# Binder variants against large ribosomal subunit protein uL23

The target was large ribosomal subunit protein uL23 from the Parcubacteria group.

Target sequence: MKTGGLDLGQVLLRPHVTEKATDLSEKNVYAFEVNMRANKVHVRQAIEKLYKVSPVKIAMMTTKAKTMKNPRTNRTQSKRQAGKKALVYLKAGDKIEVI

Starting minibinder: SIEDYIEEFVDIAAVALKSEYLDFKKQYEKNKGNPDSDNYMDDEMFKEMVKKMFYEVSYEIIGKQKGISKKTRRALRRKARKLKKKLLKKYLGQ

This is the structural model for those sequences.
Amino acid sequence: MKTGGLDLGQVLLRPHVTEKATDLSEKNVYAFEVNMRANKVHVRQAIEKLYKVSPVKIAMMTTKAKTMKNPRTNRTQSKRQAGKKALVYLKAGDKIEVI
Amino acid sequence: SIEDYIEEFVDIAAVALKSEYLDFKKQYEKNKGNPDSDNYMDDEMFKEMVKKMFYEVSYEIIGKQKGISKKTRRALRRKARKLKKKLLKKYLGQ
């Protein structure tokens, strides 16, 4: 049973719509980092409330924290924190405008 | 050398992309038999998620390269694009 204890303002953490989409076939699919507690229902509700559009479908993926090392020097090259990603698919004519 | 630097970048990127792909694949396979799961993805969604992840990881690694010329950064971008194509074909059959 899912609880509705997550406030909609806490669901969408940041958009990834600023990543360069150099392929014209990449249409109406928007990436977001979302709260680790969010599910598809939370994401759908948040998108509908904030952007006034209704997603066709949503894909969710959980990522693990990672430390990446330089194989030559064995020094830490980068760190990635654990997170949750959502792809939000919109119908033709709908769009999300983000900064 | 600049060539050695670029090859080191390619090695780091390849390791990072493989690690993220394996985690994504494991999650995809785990949920494949349960379409009602919040984490369920069909094949096209999974492939799109992997493509976006490859872009994001590559962008992060290139962005962390400081003090390099525009020519060198362009070379890194070109090598990253080739690496991404190679690995997408290897991992996704594309």
């Amino acid at each position: 049973m899912k609880t509705g204890g997550l406030d909609l303002g806490q669901v969408l953490l940041r958009p990834h719509v600023t990543e360069k989409a150099t392929d014209l076939s990449e249409k109406n699919v928007y990436a977001f980092e979302v709260n680790m507690r969010a599910n598809k229902v939370h994401v759908r509700q948040a998108i509908e409330k904030l952007y006034k559009v209704s997603p066709v479908k949503i894909a969710m993926m959980t990522t693990k924290a990672k430390t990446m090392k330089n194989p030559r020097t064995n020094r830490t090259q980068s760190k990635r924190q654990a997170g949750k990603k959502a792809l939000v698919y919109l119908k033709a004519g709908d769009k999300i405008e983000v900064i | 050398s600049i060539e050695d630097y670029i090859e080191e970048f390619v090695d780091i990127a390849a390791v990072a992309l493989k690690s993220e792909y394996l985690d994504f694949k494991k999650q995809y396979e785990k949920n494949k038999g349960n379409p009602d799961s919040d984490n369920y993805m069909d094949d096209e969604m999974f492939k799109e998620m992997v493509k976006k992840m490859f872009y994001e990881v590559s962008y992060e690694i290139i962005g962390k390269q400081k003090g390099i010329s525009k020519k060198t950064r362009r070379a890194l971008r070109r090598k990253a694009r080739k690496l991404k194509k190679k690995l997408l074909k290897k991992y996704l059959g594309q």

All structures and outcomes were computed rather than measured, with each swap judged by how a prediction model rated the interface.

## E20->H

In the binder's first helix, E20 lay against target K66 and formed a salt bridge with target R80. Swapping it for histidine left predicted affinity about the same, and the starting design remained the reference. H20 kept the K66 contact without the bridge, which suggested that this charge pair was dispensable.

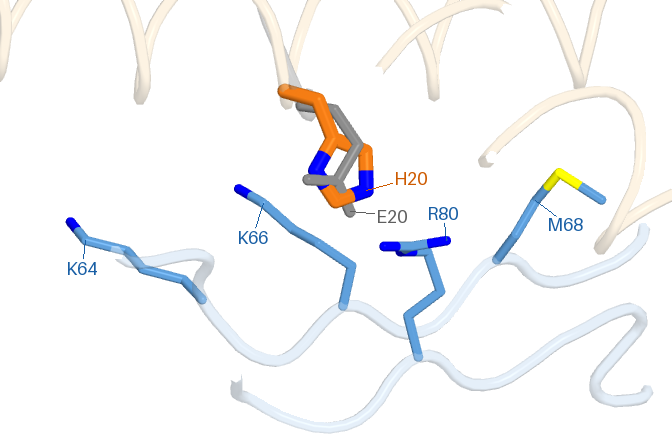
E20->H is shown with the old side chain in gray, the new one in orange, and target K64, K66, M68 and R80 in blue. Here and below, any dashes link polar atoms that lie close in one sampled model; the description keeps to bonds found in a majority of the models.

## E8->S

Earlier in the same helix, E8 touched target N70 and hydrogen-bonded to it. The serine design ranked level with the reference and was set aside. S8 only grazed target P71, and binder I12 lost contact with target Q77, so the bond to N70 probably contributed little.

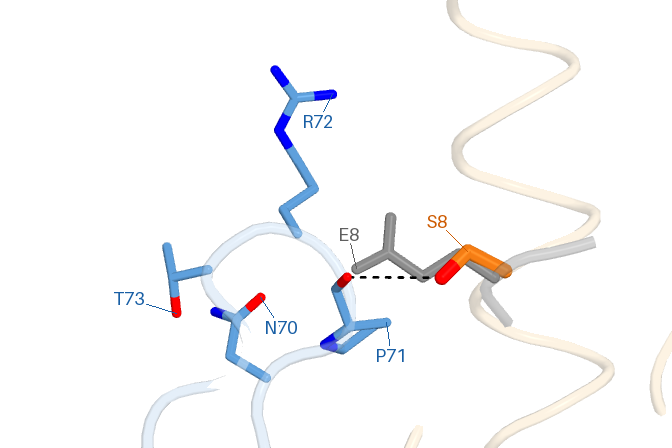
E8->S appears beside target N70, P71, R72 and T73.

## D38->P

D38, in the loop between the binder's first two helices, rested against target N39. With proline there, predicted affinity decreased, and the swap was dropped. P38 made only glancing contact with target K40 and M60. Proline restricts the backbone and has no polar side chain, and either property may have suited this loop poorly.

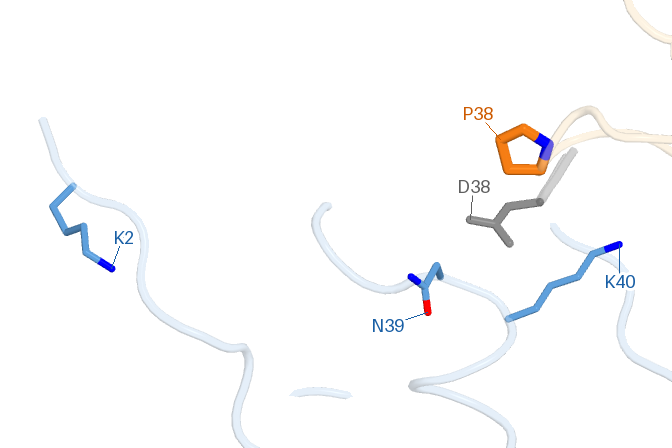
D38->P is shown with target K2, N39 and K40.

## E48->L

On the binder's second helix, E48 contacted L87 in a target strand. A leucine in its place underperformed the reference in silico and was not kept. L48 reached target V29 as well as L87, while binder M49 lost contact with target A59. The added nonpolar contact apparently did not make up for removing a carboxylate.

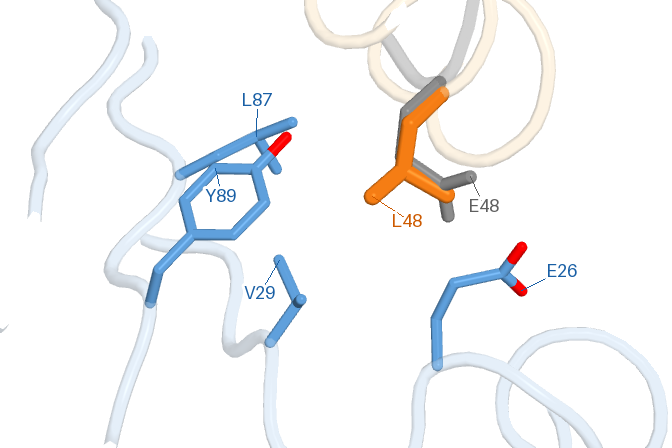
E48->L is drawn among target E26, V29, L87 and Y89.

## Y55->W

Binder Y55, a second-helix residue lying against target E19, was swapped for tryptophan. There was no clear predicted gain or loss, so the reference stood. The larger ring spread over target V17, T18 and E19 and hydrogen-bonded to E19, while binder K84 gained a salt bridge to that same residue. The richer contacts did not explain the unchanged ranking.

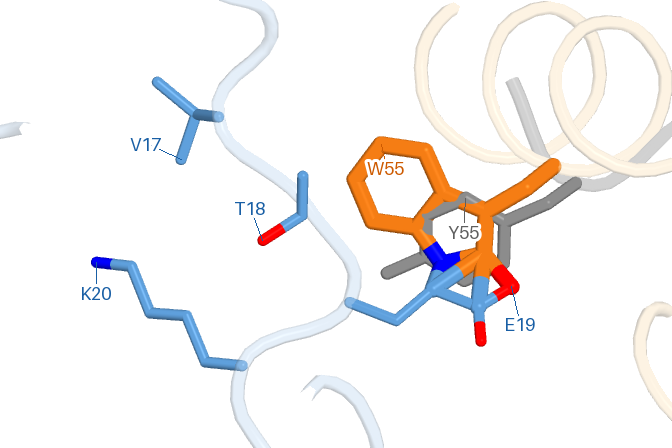
Y55->W appears with target V17, T18, E19 and K20.

## S19->V and D38->E

This design put valine at first-helix S19, which hydrogen-bonded to target K66 through both backbone and side chain, and glutamate at loop residue D38, which touched target N39. It ranked far lower and was discarded. The model could not place the binder with confidence, leaving no new contacts to interpret. Loss of the serine hydroxyl was a plausible cause, but neither swap was tested alone.

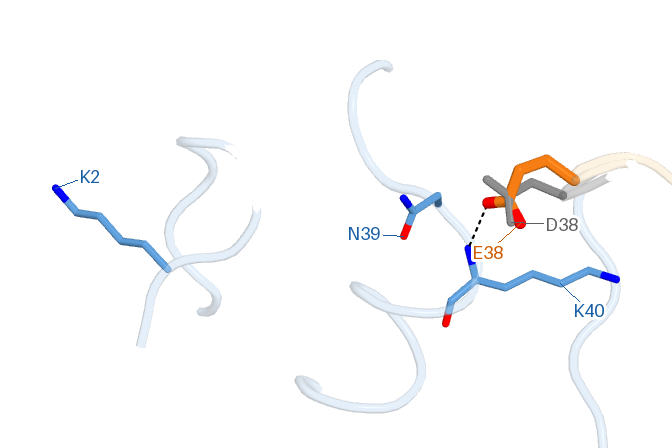
D38->E is shown near target K2, N39 and K40.

## I12->Y

I12, on the binder's first helix, nestled against target N70, P71 and Q77. Tyrosine made little difference to predicted affinity and was not carried forward. Y12 kept Q77, exchanged its other partners for target M68 and K69, and hydrogen-bonded to target S78. This surface seemed to accept a larger side chain without rewarding it.

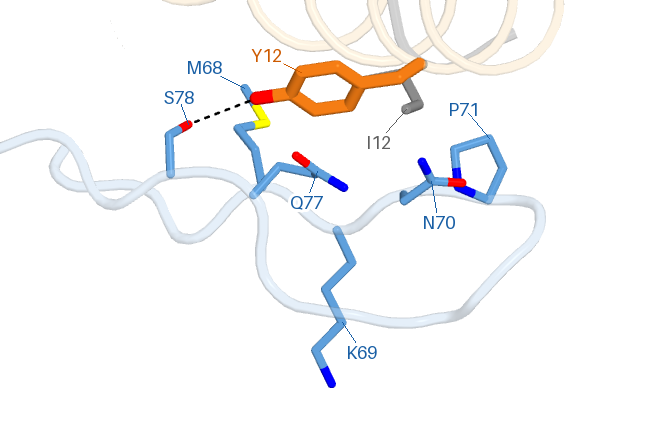
I12->Y is drawn with target M68, K69, N70, P71, Q77 and S78.

## E48->D

Binder E48, the second-helix residue against target L87, was shortened to aspartate. The swap was predicted to stabilize the complex, and this design became the reference.

D48 lay against target L24, formed a salt bridge with target K27 and hydrogen-bonded to target Y89. Elsewhere, binder D38 gained a hydrogen bond to the backbone of target K40, and binder K51 paired with target D23. Since the charge was unchanged, the benefit probably came from geometry, with the shorter side chain holding its carboxylate where both the lysine and the tyrosine could meet it.

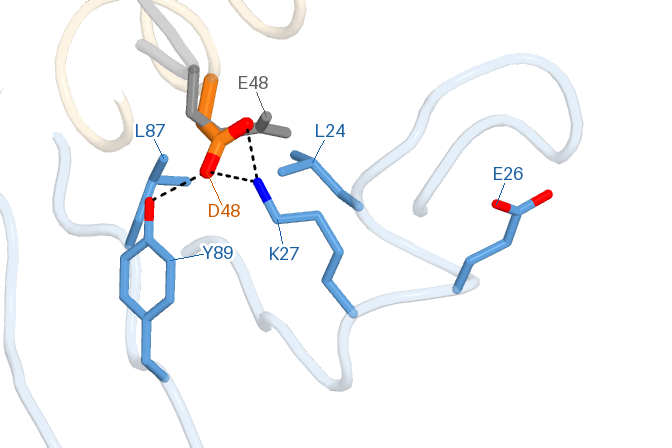
E48->D is shown among target L24, E26, K27, L87 and Y89.

## D42->L

In the binder loop leading into the second helix, D42 formed a salt bridge with target K57. Replacing it with leucine brought a large predicted loss, and the aspartate stayed. No reliable arrangement of the complex emerged. Leucine cannot pair with a lysine's charge, so the missing bridge was a likely cause, although an altered loop shape was also possible.

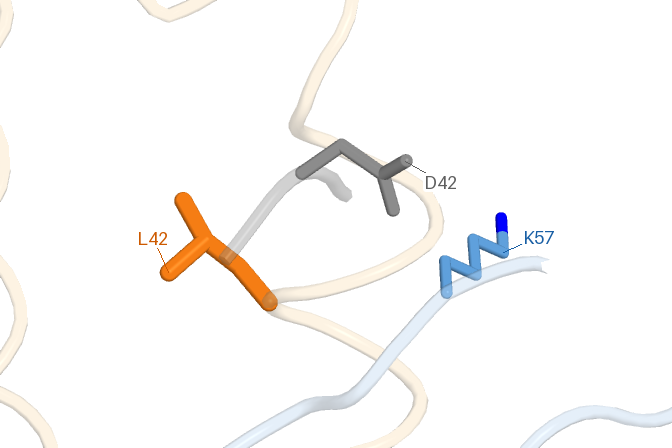
D42->L is laid onto the earlier design's pose beside target K57.

## F24->W and S37->Y

Two binder residues were enlarged together: first-helix F24, which sat on target M61 and T63, became tryptophan, and loop residue S37, which just brushed target K40, became tyrosine. Predicted affinity decreased sharply, and neither swap was kept. The binder's position on the target was too uncertain to read. Either ring might have crowded the interface, and their effects could not be separated.

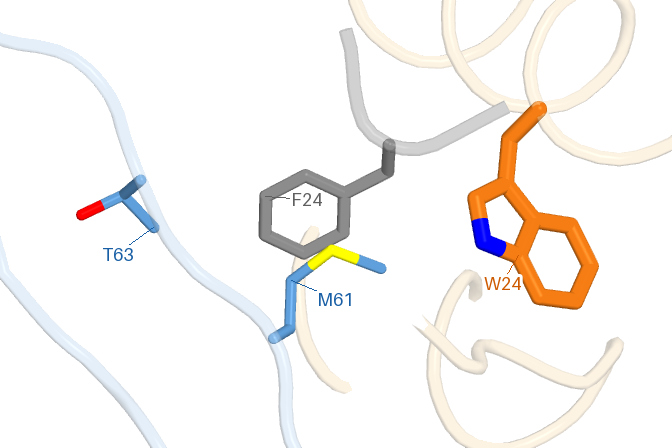
F24->W is overlaid on the earlier design's pose with target M61 and T63.

## D48->F

Phenylalanine replaced the binder's second-helix D48, which touched target L24 and made polar bonds to target K27 and Y89. The design ranked far below the reference and was dropped. It gave no dependable model of the complex. A phenyl ring can supply neither the salt bridge nor the hydrogen bond, which probably accounted for the loss, perhaps along with its bulk.

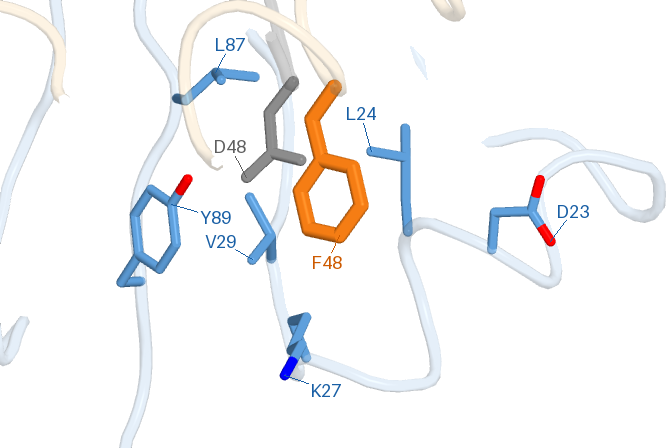
D48->F appears with target D23, L24, K27, V29, L87 and Y89.

## Q65->F

Q65, in the loop after the binder's second helix, only skimmed target Q77. With phenylalanine there, the design outperformed the reference in silico and replaced it, now carrying both D48 and F65.

F65 settled against Q77, and binder I61 gained a backbone hydrogen bond to the same residue. Binder D11 and I12 picked up target P71 and K69, respectively, while the bridge from binder K51 to target D23 disappeared. The ring may have helped seat this end of the binder by offering Q77 a broad, flat surface.

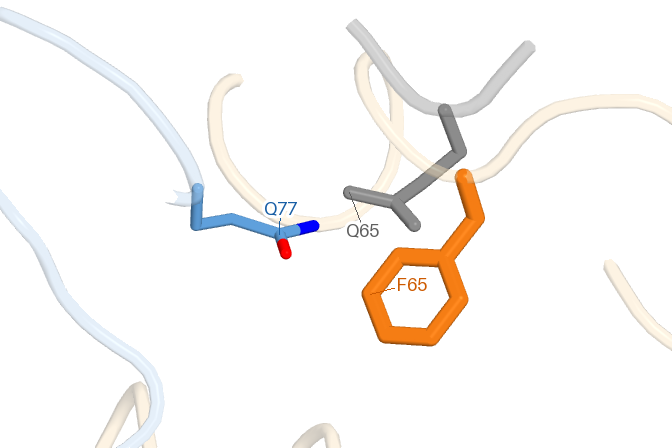
Q65->F is shown next to target Q77.

## D48->L

Leucine was tried again at binder position 48, this time replacing the aspartate that engaged target L24, K27 and Y89. The swap was predicted to destabilize the complex greatly, and D48 was retained.

L48 touched target L24, K27 and V29 but made neither polar bond. Binder D38 and Y40 also lost their hydrogen bonds to target K40. Together with the glutamate and phenylalanine designs, this suggested that the site favored an acid, preferably a short one, over nonpolar bulk.

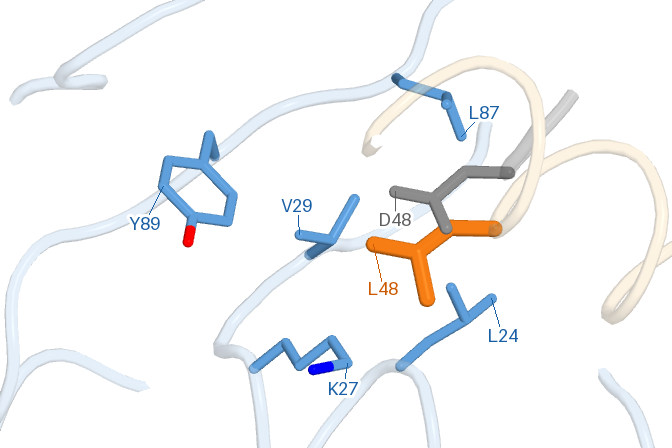
D48->L is drawn among target L24, K27, V29, L87 and Y89.

## S19->W and M49->F

Tryptophan replaced binder S19, the first-helix hydrogen-bond partner of target K66, and phenylalanine replaced second-helix M49, which covered target A59, M60, M61 and L87. A large predicted loss followed, leaving the reference unchanged.

W19 scarcely reached K66, and binder D11, I12 and V15 lost contacts around target K69 and P71. F49 kept the methionine's partners and added target K85 and A86. The pattern pointed toward position 19, as did the earlier valine design, but both involved a second swap, and a poor fit of F49 could not be excluded.

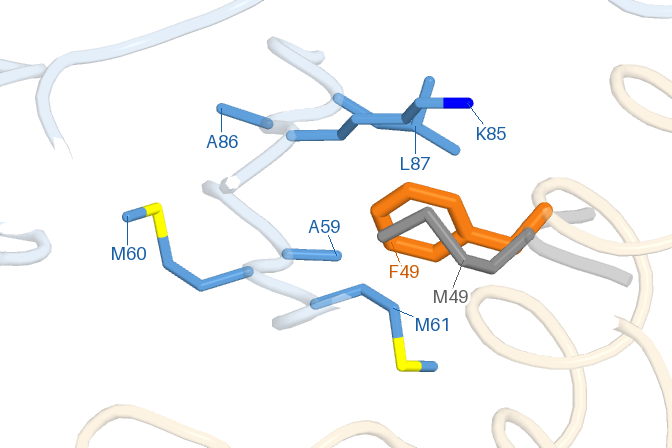
M49->F appears with target A59, M60, M61, K85, A86 and L87.

## K84->I

K84, on the binder's third helix, had only marginal contact with target A21 and T22. An isoleucine there ranked about the same and was not adopted. I84 made no consistent contact with the target, and contacts elsewhere were both gained and lost. The position was probably too peripheral to matter much.

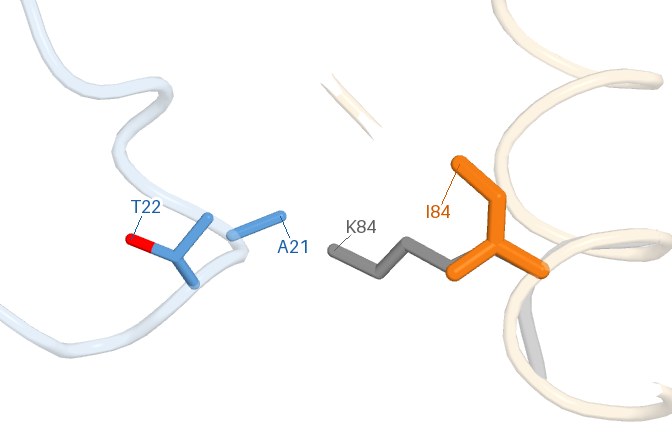
K84->I is shown near target A21 and T22.

## F24->I and K52->F

First-helix F24, which lay on target M61 and T63, became isoleucine, and second-helix K52 became phenylalanine. In the reference, that lysine hydrogen-bonded to target H16 and ran along target H16, L24 and A31. Predicted affinity increased, and both swaps joined D48 and F65 in the new reference.

I24 touched only M61, whereas F52 kept the lysine's neighbors, without the hydrogen bond, and extended to target K85 and L87. Binder E20 switched its salt bridge from target R80 to K66, binder D23 paired with target K64, and binder Q27 moved its hydrogen bond from the backbone of target T62 to that of M60. The ring may have filled a largely nonpolar patch better, or the smaller I24 may have let the first helix resettle. Neither swap could be credited alone.

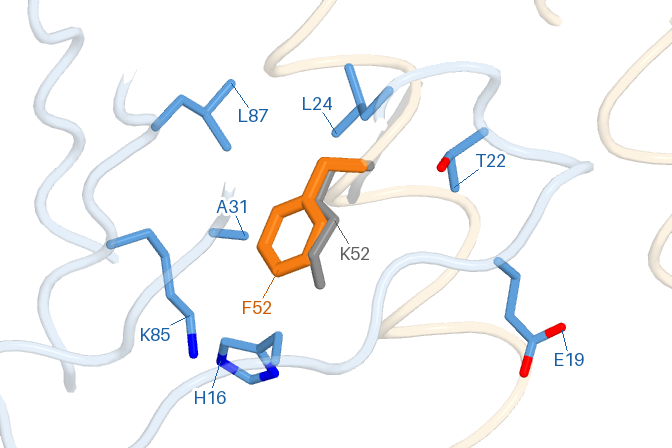
K52->F is drawn with target H16, E19, T22, L24, A31, K85 and L87.

## E7->D and D42->Y

Both binder residues in this design formed salt bridges: first-helix E7 with target R72, and loop residue D42 with target K57. Changed to aspartate and tyrosine, respectively, they gave a design that underperformed by a wide margin in silico and was rejected.

D7 had no lasting hold on the target, and Y42 lay against K57 without a charge to pair with it. Binder E44 also lost its bridge to K57 and its contact with target Y89. The earlier result for D42->L made position 42 the likelier cause, though the shorter D7 may have contributed.

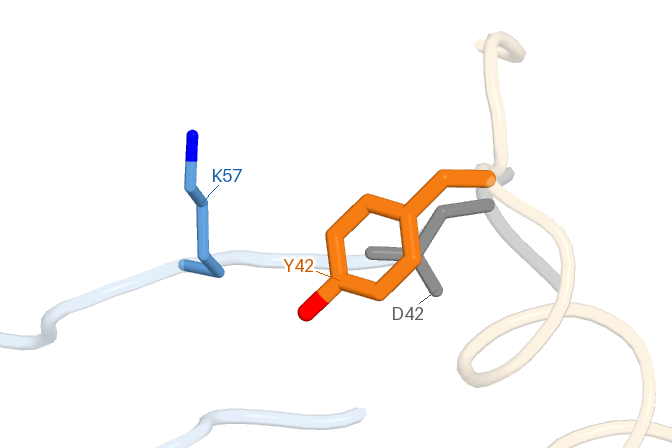
D42->Y is shown beside target K57.

## D38->N and M45->E

Asparagine replaced binder loop residue D38, which touched target N39 and hydrogen-bonded to the backbone of target K40. Glutamate replaced second-helix M45, which contacted target K57, I58, A59 and Y89. Predicted affinity held roughly steady, and the reference was kept.

N38 preserved both interactions, suggesting that they needed no negative charge. E45 retained the methionine's partners except I58, perhaps through the nonpolar part of its side chain. Both swaps seemed tolerated, although opposing effects could have cancelled.

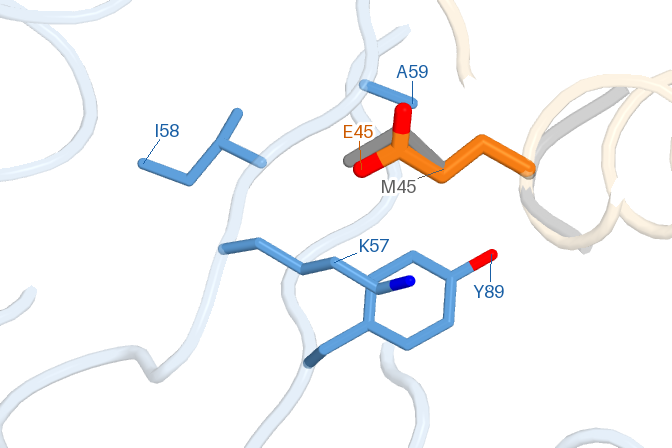
M45->E appears with target K57, I58, A59 and Y89.

## E48->D, Q65->F, F24->I and K52->F together

The best design overall carried these four swaps and ranked far higher than the start, with a confidently predicted interface.

Final sequence: SIEDYIEEFVDIAAVALKSEYLDIKKQYEKNKGNPDSDNYMDDEMFKDMVKFMFYEVSYEIIGKFKGISKKTRRALRRKARKLKKKLLKKYLGQ

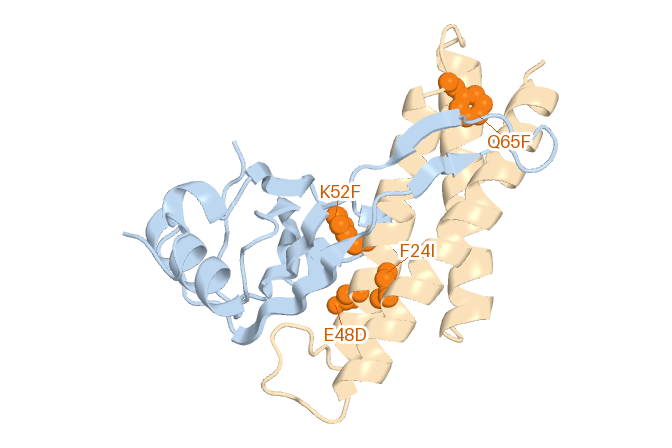
The whole final complex is shown with the target in pale blue, the binder in pale orange and the side chains that differ from the start as orange spheres.

## What the predictions favored

The predictions favored a nonpolar center on the target's strands, bordered by well-placed acids. Binder I24, M41, M45 and M49 covered the surface around target A59, M61 and L87, and binder F52 extended that cover toward target H16, L24 and A31. Isoleucine at 24 and phenylalanine at 52 were supported only as a pair. Phenylalanine at 65 helped by itself, although its contact with target Q77 was not a steady feature of the final model.

The clearest preferences were for aspartate at binder position 48, facing target K27 and Y89, and at 42, facing target K57. A small hydrogen-bonding residue at 19, beside target K66, also appeared worth keeping, on evidence from paired swaps only. Binder E56 and E60 met the basic patch at target R80 and K85 but were never varied.

The predictions disfavored hydrophobic replacements at binder positions 42 and 48, proline at 38, and larger rings at 24 and 37 together. The swaps tried at 8, 12, 20, 55 and 84 changed little, even where they enlarged the contact area, so extra contact alone was a poor guide to predicted affinity.